Nanobody variants against a pectinesterase inhibitor

Our target was a pectinesterase inhibitor from Myrtoideae, or possibly one domain of it. The site was mostly helical, with a short loop, and mixed hydrophobic side chains with charged ones.

Here is the target sequence: MVKDICSKTQDPVFCMQVLAYDPPTKGAALLRSLALFSLDLAQAGASEARIAIDARINSTGDPQLREAFIECSAAYGAAVSALRDADKLLVSGDYVSLRTRASGVAAQVEQCQTSLKLKQEARQDPIGVKNNDLKRICSIILAISNLLLALN

And here is the starting nanobody: DVQLVESGGGLVNPGGSLRLSCAASGRSISTYSMGWFRQAPGKEREFVVAINPSGGTNDAVSLEGRFTISRDNAKNTVYLQINSLRPEDTAVYYCASSRWTRVRHLLLPSLYRYWGQGTLVTVSS

Backbone model:
Amino acid sequence: MVKDICSKTQDPVFCMQVLAYDPPTKGAALLRSLALFSLDLAQAGASEARIAIDARINSTGDPQLREAFIECSAAYGAAVSALRDADKLLVSGDYVSLRTRASGVAAQVEQCQTSLKLKQEARQDPIGVKNNDLKRICSIILAISNLLLALN
Amino acid sequence: DVQLVESGGGLVNPGGSLRLSCAASGRSISTYSMGWFRQAPGKEREFVVAINPSGGTNDAVSLEGRFTISRDNAKNTVYLQINSLRPEDTAVYYCASSRWTRVRHLLLPSLYRYWGQGTLVTVSS
């Protein structure tokens, strides 16, 4: 189950590390449990990133880099909002909306990453690590959502 | 606000053991979760093991229990015991601290706010 899920993600090695545990069951109940864990992890990662980005806005003197952090703050605000109710979509079985939410979060994170790379100064900043983590977690949520839809 | 300094790295033979230390200063680590990560040349930083303030731990399953974390809050220090060393364990080892206390979350490097400079462990081939 986990190996099959991870083969459908952006980064199968990362996925195997995140989902590495010995599941006692199979089927939709396992998929929902793994999705719930991935959502919890995404929420934690997005919350931490938002705090770090806002601190960088306050401490950065370079106007172009500060603008990139402001764009990242807006992107992560949207990402946090999208994730807030995502567990309710999972519980209610609305996997189409869950998939849409995860895609939206990944897109917001990519906007932030693109803005930072254009300014170059952000390479010394851990925000890139946070962006990469969240994108890969979203890929896991997308893969599980597709599998849950296929079981219907 | 928290400074972390790793020590104890060096050259070791396969099958050997090594104990790394991470000395913290600036603030007590008693309320922080602490983690060990590693980065081999040309590879991404990889989660090794973490410990929360209550002593709960999470270790990377791929490392087969060979890595054990412990903390000594009185000395403001965290340790990594590495056993049955293999050439693929060659990496720079980093200590990090996080305000997140759920051990399941601590595998994510993005949740760690403070990082040490690293200590090199080389396992001869």

All the structures and binding effects were computed, so experiments might tell a different story. Numbering runs sequentially along each chain, without an antibody scheme. Each round mutated the best nanobody so far, which I'll call the parent.

Round one changed Asn58 to Leu in CDR2, and the variant came out far ahead in the prediction. Asparagine had made no lasting contact, whereas leucine rested against the target's Tyr21. Covering an aromatic ring with a hydrophobic side chain probably outweighed some packing lost elsewhere. This became the parent.

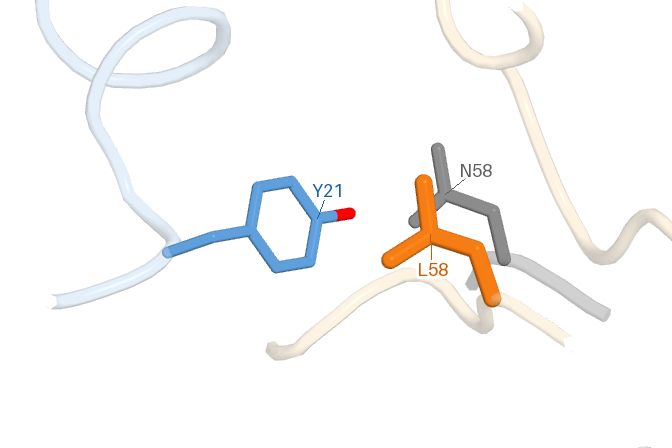
Asn58 to Leu is shown beside target Tyr21, with the old side chain gray, the new one orange and the target blue. Dashes in these pictures mark polar contacts in a single prediction; the discussion ignores those that don't recur across predictions.

In round two, Leu107 to Gln in CDR3 fell far behind. Leucine had lain against the target's Val18 and Tyr21, and with glutamine the nanobody could not be placed reliably. A polar amide presumably suited that greasy patch poorly.

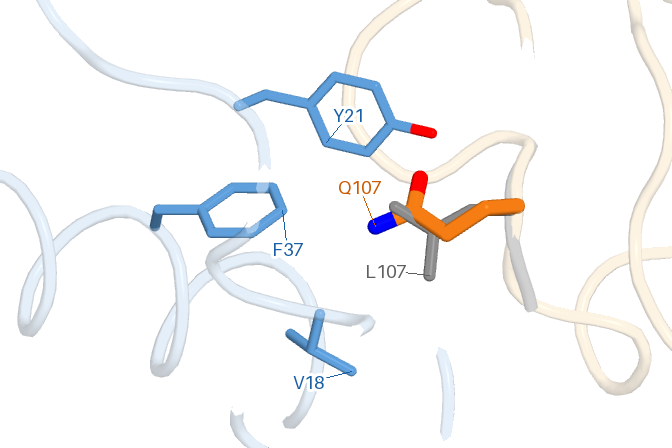
Leu107 to Gln is overlaid on the parent's pose near target Val18, Tyr21 and Phe37.

Round three combined Arg102 to His, Arg104 to Asn and Leu107 to Ile, all in CDR3, and came out behind. Histidine lost the salt bridge to target Asp40. Asparagine kept target Phe37 but let go of Tyr21, while isoleucine kept Val18 and traded Tyr21 for Gln17. Any of those losses could have contributed.

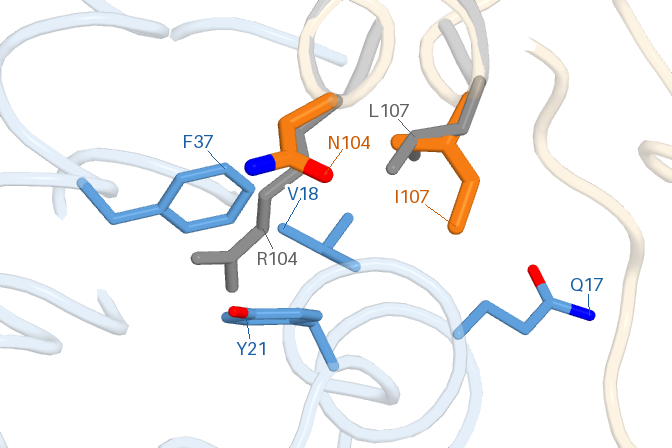
Arg104 to Asn and Leu107 to Ile appear with target Gln17, Val18, Tyr21 and Phe37.

Next came Trp100 to Lys, Arg102 to Ala and Arg104 to Met, and the prediction put this CDR3 variant far behind. In the parent, these positions had contacted a stretch of target helix from Phe37 to Glu48, along with Tyr21. The variant had no dependable pose. Removing the charge opposite Asp40 was one plausible cause, though it was not tested alone.

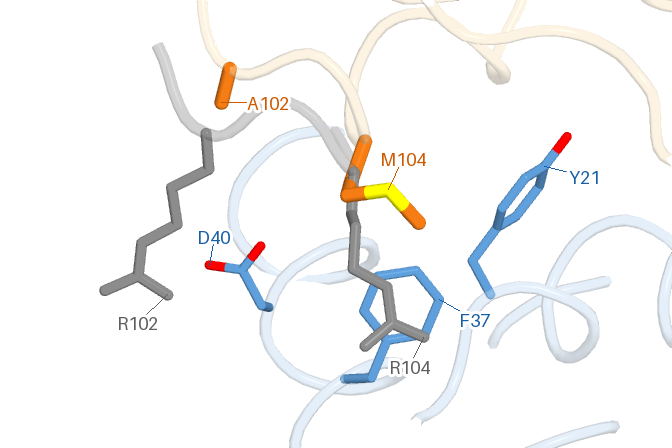
Arg104 to Met and Arg102 to Ala are shown with target Tyr21, Phe37 and Asp40.

Round five, Trp100 to Tyr, finished about level with the parent. Tyrosine no longer touched target Ser47, but it preserved the packing against Ala44 and Glu48 and the hydrogen bond to Glu48. The smaller ring apparently did much the same job. The parent stayed.

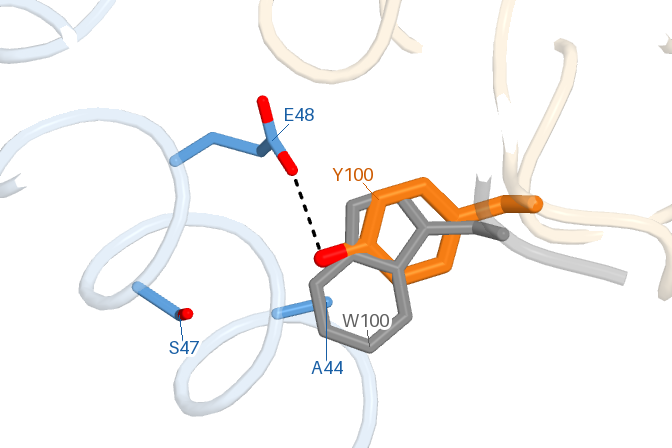
Trp100 to Tyr appears beside target Ala44, Ser47 and Glu48.

Arg113 to Asn, near the end of CDR3, made little difference in round six and was not kept. A salt bridge to target Glu48 became a hydrogen bond, suggesting that a neutral polar partner could serve here.

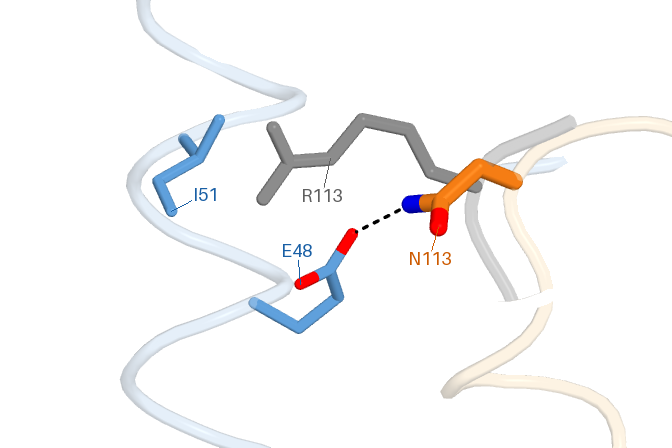
Arg113 to Asn is drawn with target Glu48 and Ile51.

Round seven brought Arg104 to Ile, Leu108 to Met and Ser110 to His into CDR3, and landed far behind. Arginine had leaned on the target's Tyr21 and Phe37, leucine on Phe14 and Leu41, and serine had hydrogen-bonded to Lys130 and Asp133. Histidine may have been too bulky for the serine's place, but no trustworthy pose emerged and the effects could not be separated.

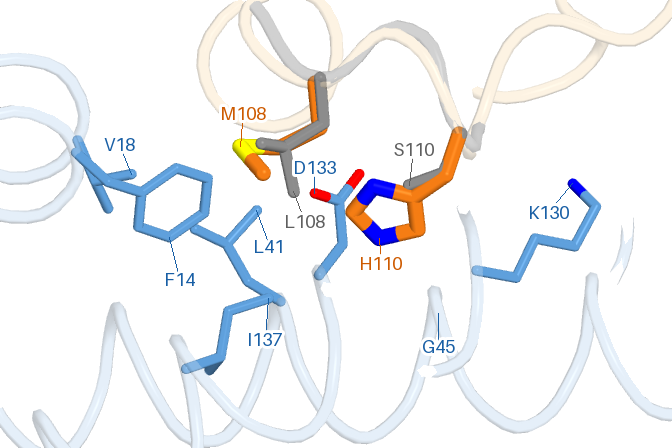
Ser110 to His and Leu108 to Met appear among target residues including Phe14, Leu41, Lys130 and Asp133.

In round eight, Ser54 to Lys in CDR2 joined Arg99 to Thr and Leu107 to Ile in CDR3, and together they came out ahead. Position 54 had no stable contact before or after. Threonine only grazed target Glu48, giving up arginine's salt bridge there and its hydrogen bond to Ser47. Isoleucine, like leucine, sat against target Val18 and Tyr21. These contacts did not explain the gain. All three mutations were carried forward.

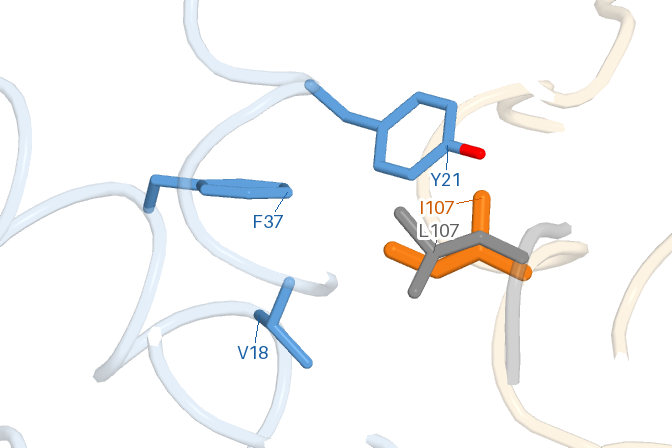
Leu107 to Ile is shown with target Val18, Tyr21 and Phe37.

Ile107 to Tyr, in round nine, trailed the new parent by a wide margin. Isoleucine's fit against target Val18 and Tyr21 gave way to an uncertain placement of the whole nanobody. Recalling glutamine, we might suspect that this patch disfavored a polar group, here on a bulky ring.

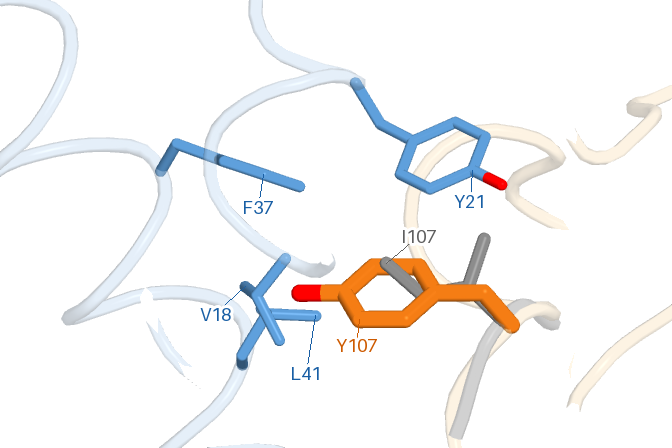
Ile107 to Tyr is overlaid on the parent's pose near target Val18, Tyr21, Phe37 and Leu41.

Round ten tried Arg102 to Lys in CDR3, and the prediction hardly moved. Both side chains formed a salt bridge with target Asp40, so the positive charge seemed to matter more than the group carrying it. The parent kept its arginine.

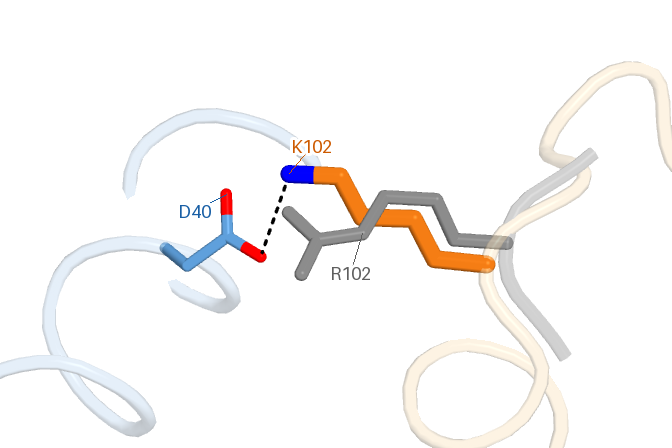
Arg102 to Lys appears beside target Asp40.

With His105 to Ile, Leu108 to Glu and Tyr112 to Asp, round eleven dropped far behind. Within CDR3, histidine had hydrogen-bonded to target Asp40, leucine had covered Phe14 and Leu41, and tyrosine had just brushed Lys130. No reliable complex was predicted. Losing the hydrogen bond or putting a charge against hydrophobic residues could each have been costly.

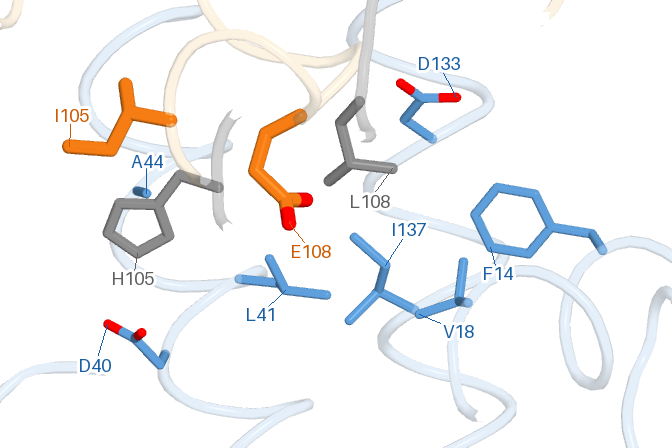
Leu108 to Glu and His105 to Ile are overlaid on the parent's pose near target Phe14, Asp40, Leu41 and Ala44.

Round twelve combined Gly56 to Ser in CDR2 with Trp100 to Thr and Arg102 to Lys, and it moved ahead, becoming the parent. Position 56 still made no steady contact, threonine gave up tryptophan's hold on target Ala44, Ser47 and Glu48, and lysine maintained the bridge to Asp40. Elsewhere, the nanobody's Asp59 gained a backbone hydrogen bond to target Tyr21, and its Arg113 settled against Glu48. Lysine alone had been neutral, so perhaps the other mutations let the loops sit better, though neither was isolated.

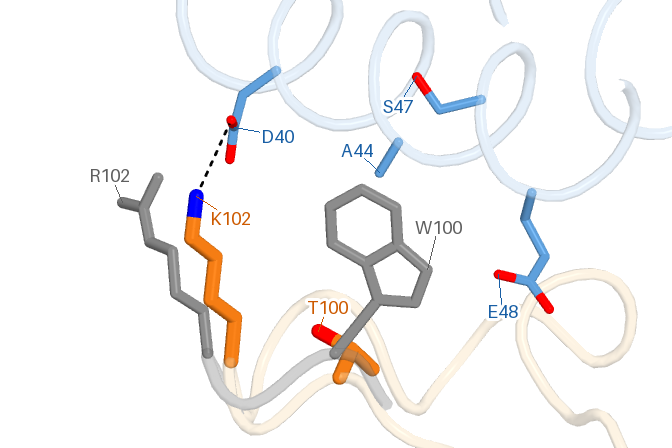
Trp100 to Thr and Arg102 to Lys are drawn with target Asp40, Ala44, Ser47 and Glu48.

Leu111 to Ile in CDR3 came out behind in round thirteen. Leucine had reached target Ala44 and Glu48, while isoleucine reached only Ala44. The nanobody gained some packing through Ile107 and Leu108, but its Leu58, Asp59 and Val61 all lost target Tyr21. Branching closer to the backbone may have nudged the interface.

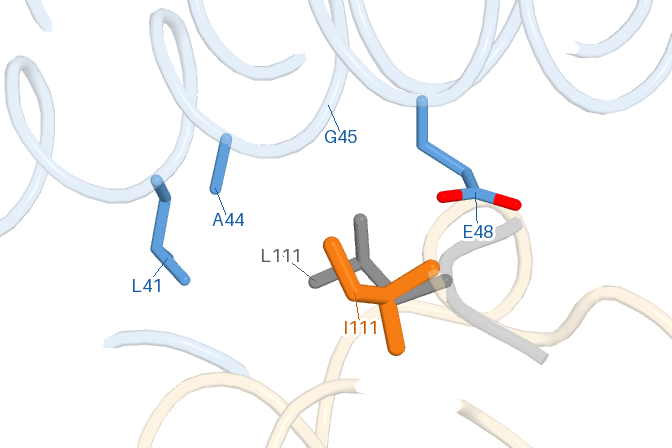
Leu111 to Ile appears with target Leu41, Ala44, Gly45 and Glu48.

Round fourteen took Asp59 to His in CDR2, with Ile107 to Leu and Leu108 to Arg, and ended far behind. The nanobody adopted a different pose. Histidine kept a backbone hydrogen bond with target Tyr21 and touched Pro23, while position 107 moved from Gln17 to Phe37. Arginine abandoned target Phe14 and Leu41 for the backbone of Asp40. A charge at that hydrophobic spot may have driven the shift, although it came with other mutations.

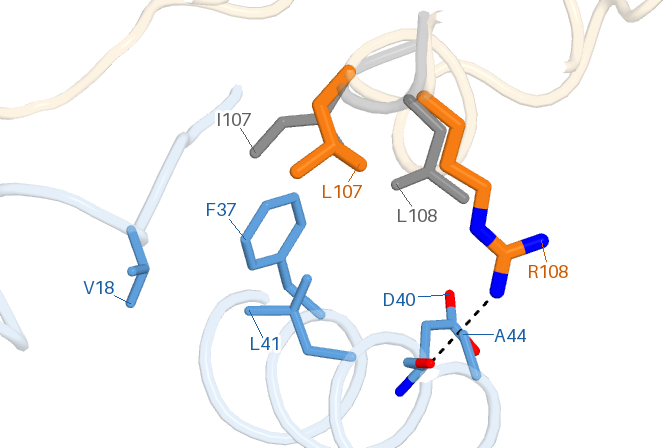
Leu108 to Arg and Ile107 to Leu appear near target Phe37, Asp40 and Leu41, with the parent overlaid on the new pose.

In round fifteen, Thr99 to Arg, Ile107 to Phe and Arg113 to Asp left the variant behind its parent. Arginine restored a salt bridge to target Glu48. Phenylalanine spread across target Val18, Tyr21, Phe37 and Leu41, where isoleucine had touched Gln17. Aspartate paired with target Lys130, but it put a negative charge beside Glu48, its predecessor's partner. The framework's Glu44 also lost its bridge to target Arg136, and the nanobody's Asp59 and Arg104 lost contacts with Tyr21. Those costs may have outweighed the added packing.

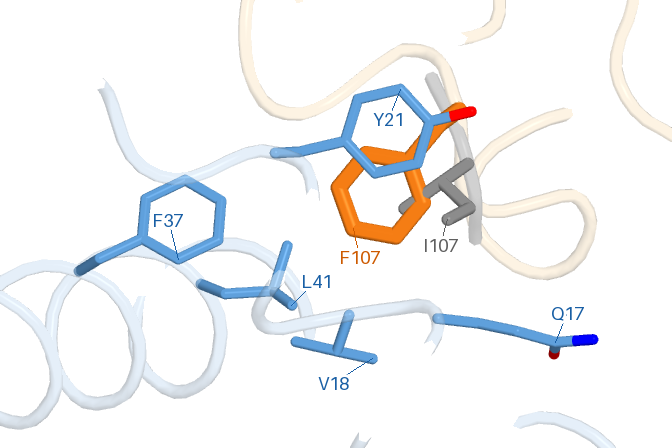
Ile107 to Phe is shown among target Gln17, Val18, Tyr21, Phe37 and Leu41.

The best design overall came from round twelve, far ahead of the start in the prediction and with a confidently modelled interface. It carried Ser54 to Lys, Gly56 to Ser, Asn58 to Leu, Arg99 to Thr, Trp100 to Thr, Arg102 to Lys and Leu107 to Ile.

Here is its sequence: DVQLVESGGGLVNPGGSLRLSCAASGRSISTYSMGWFRQAPGKEREFVVAINPKGSTLDAVSLEGRFTISRDNAKNTVYLQINSLRPEDTAVYYCASSTTTKVRHLILPSLYRYWGQGTLVTVSS

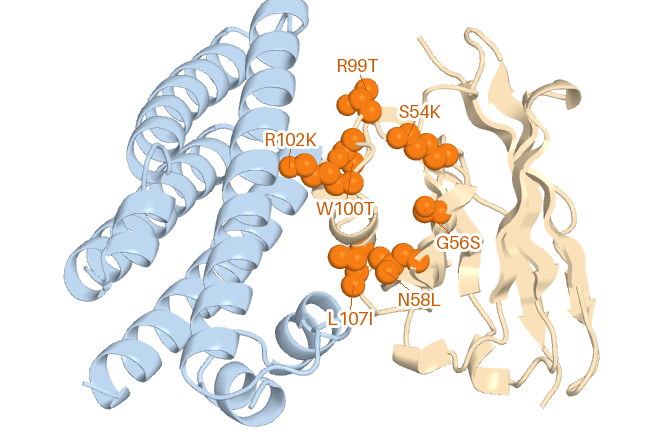
The whole final complex has the target pale blue and the nanobody pale orange, with side chains that differ from the start as orange spheres.

So what did this target want? Most clearly, the predictions favored hydrophobic contact with its Tyr21, supplied by leucine at nanobody position 58. In CDR3 they favored leucine or isoleucine at 107, leucine at 108 against target Phe14 and Leu41, and leucine over isoleucine at 111. Around that packing, the leading designs offered target Asp40 a positive charge at 102 and histidine at 105, Asp133 a small hydrogen-bonding serine at 110, and Arg136 the framework's Glu44. Target Glu48 accepted arginine or asparagine at 113, and large side chains at 99 and 100 were dispensable.

The predictions argued against glutamine or tyrosine at 107. With less certainty, because those mutations came in groups, they also argued against a charge at 108, an acid at 113, or losing the positive charge at 102.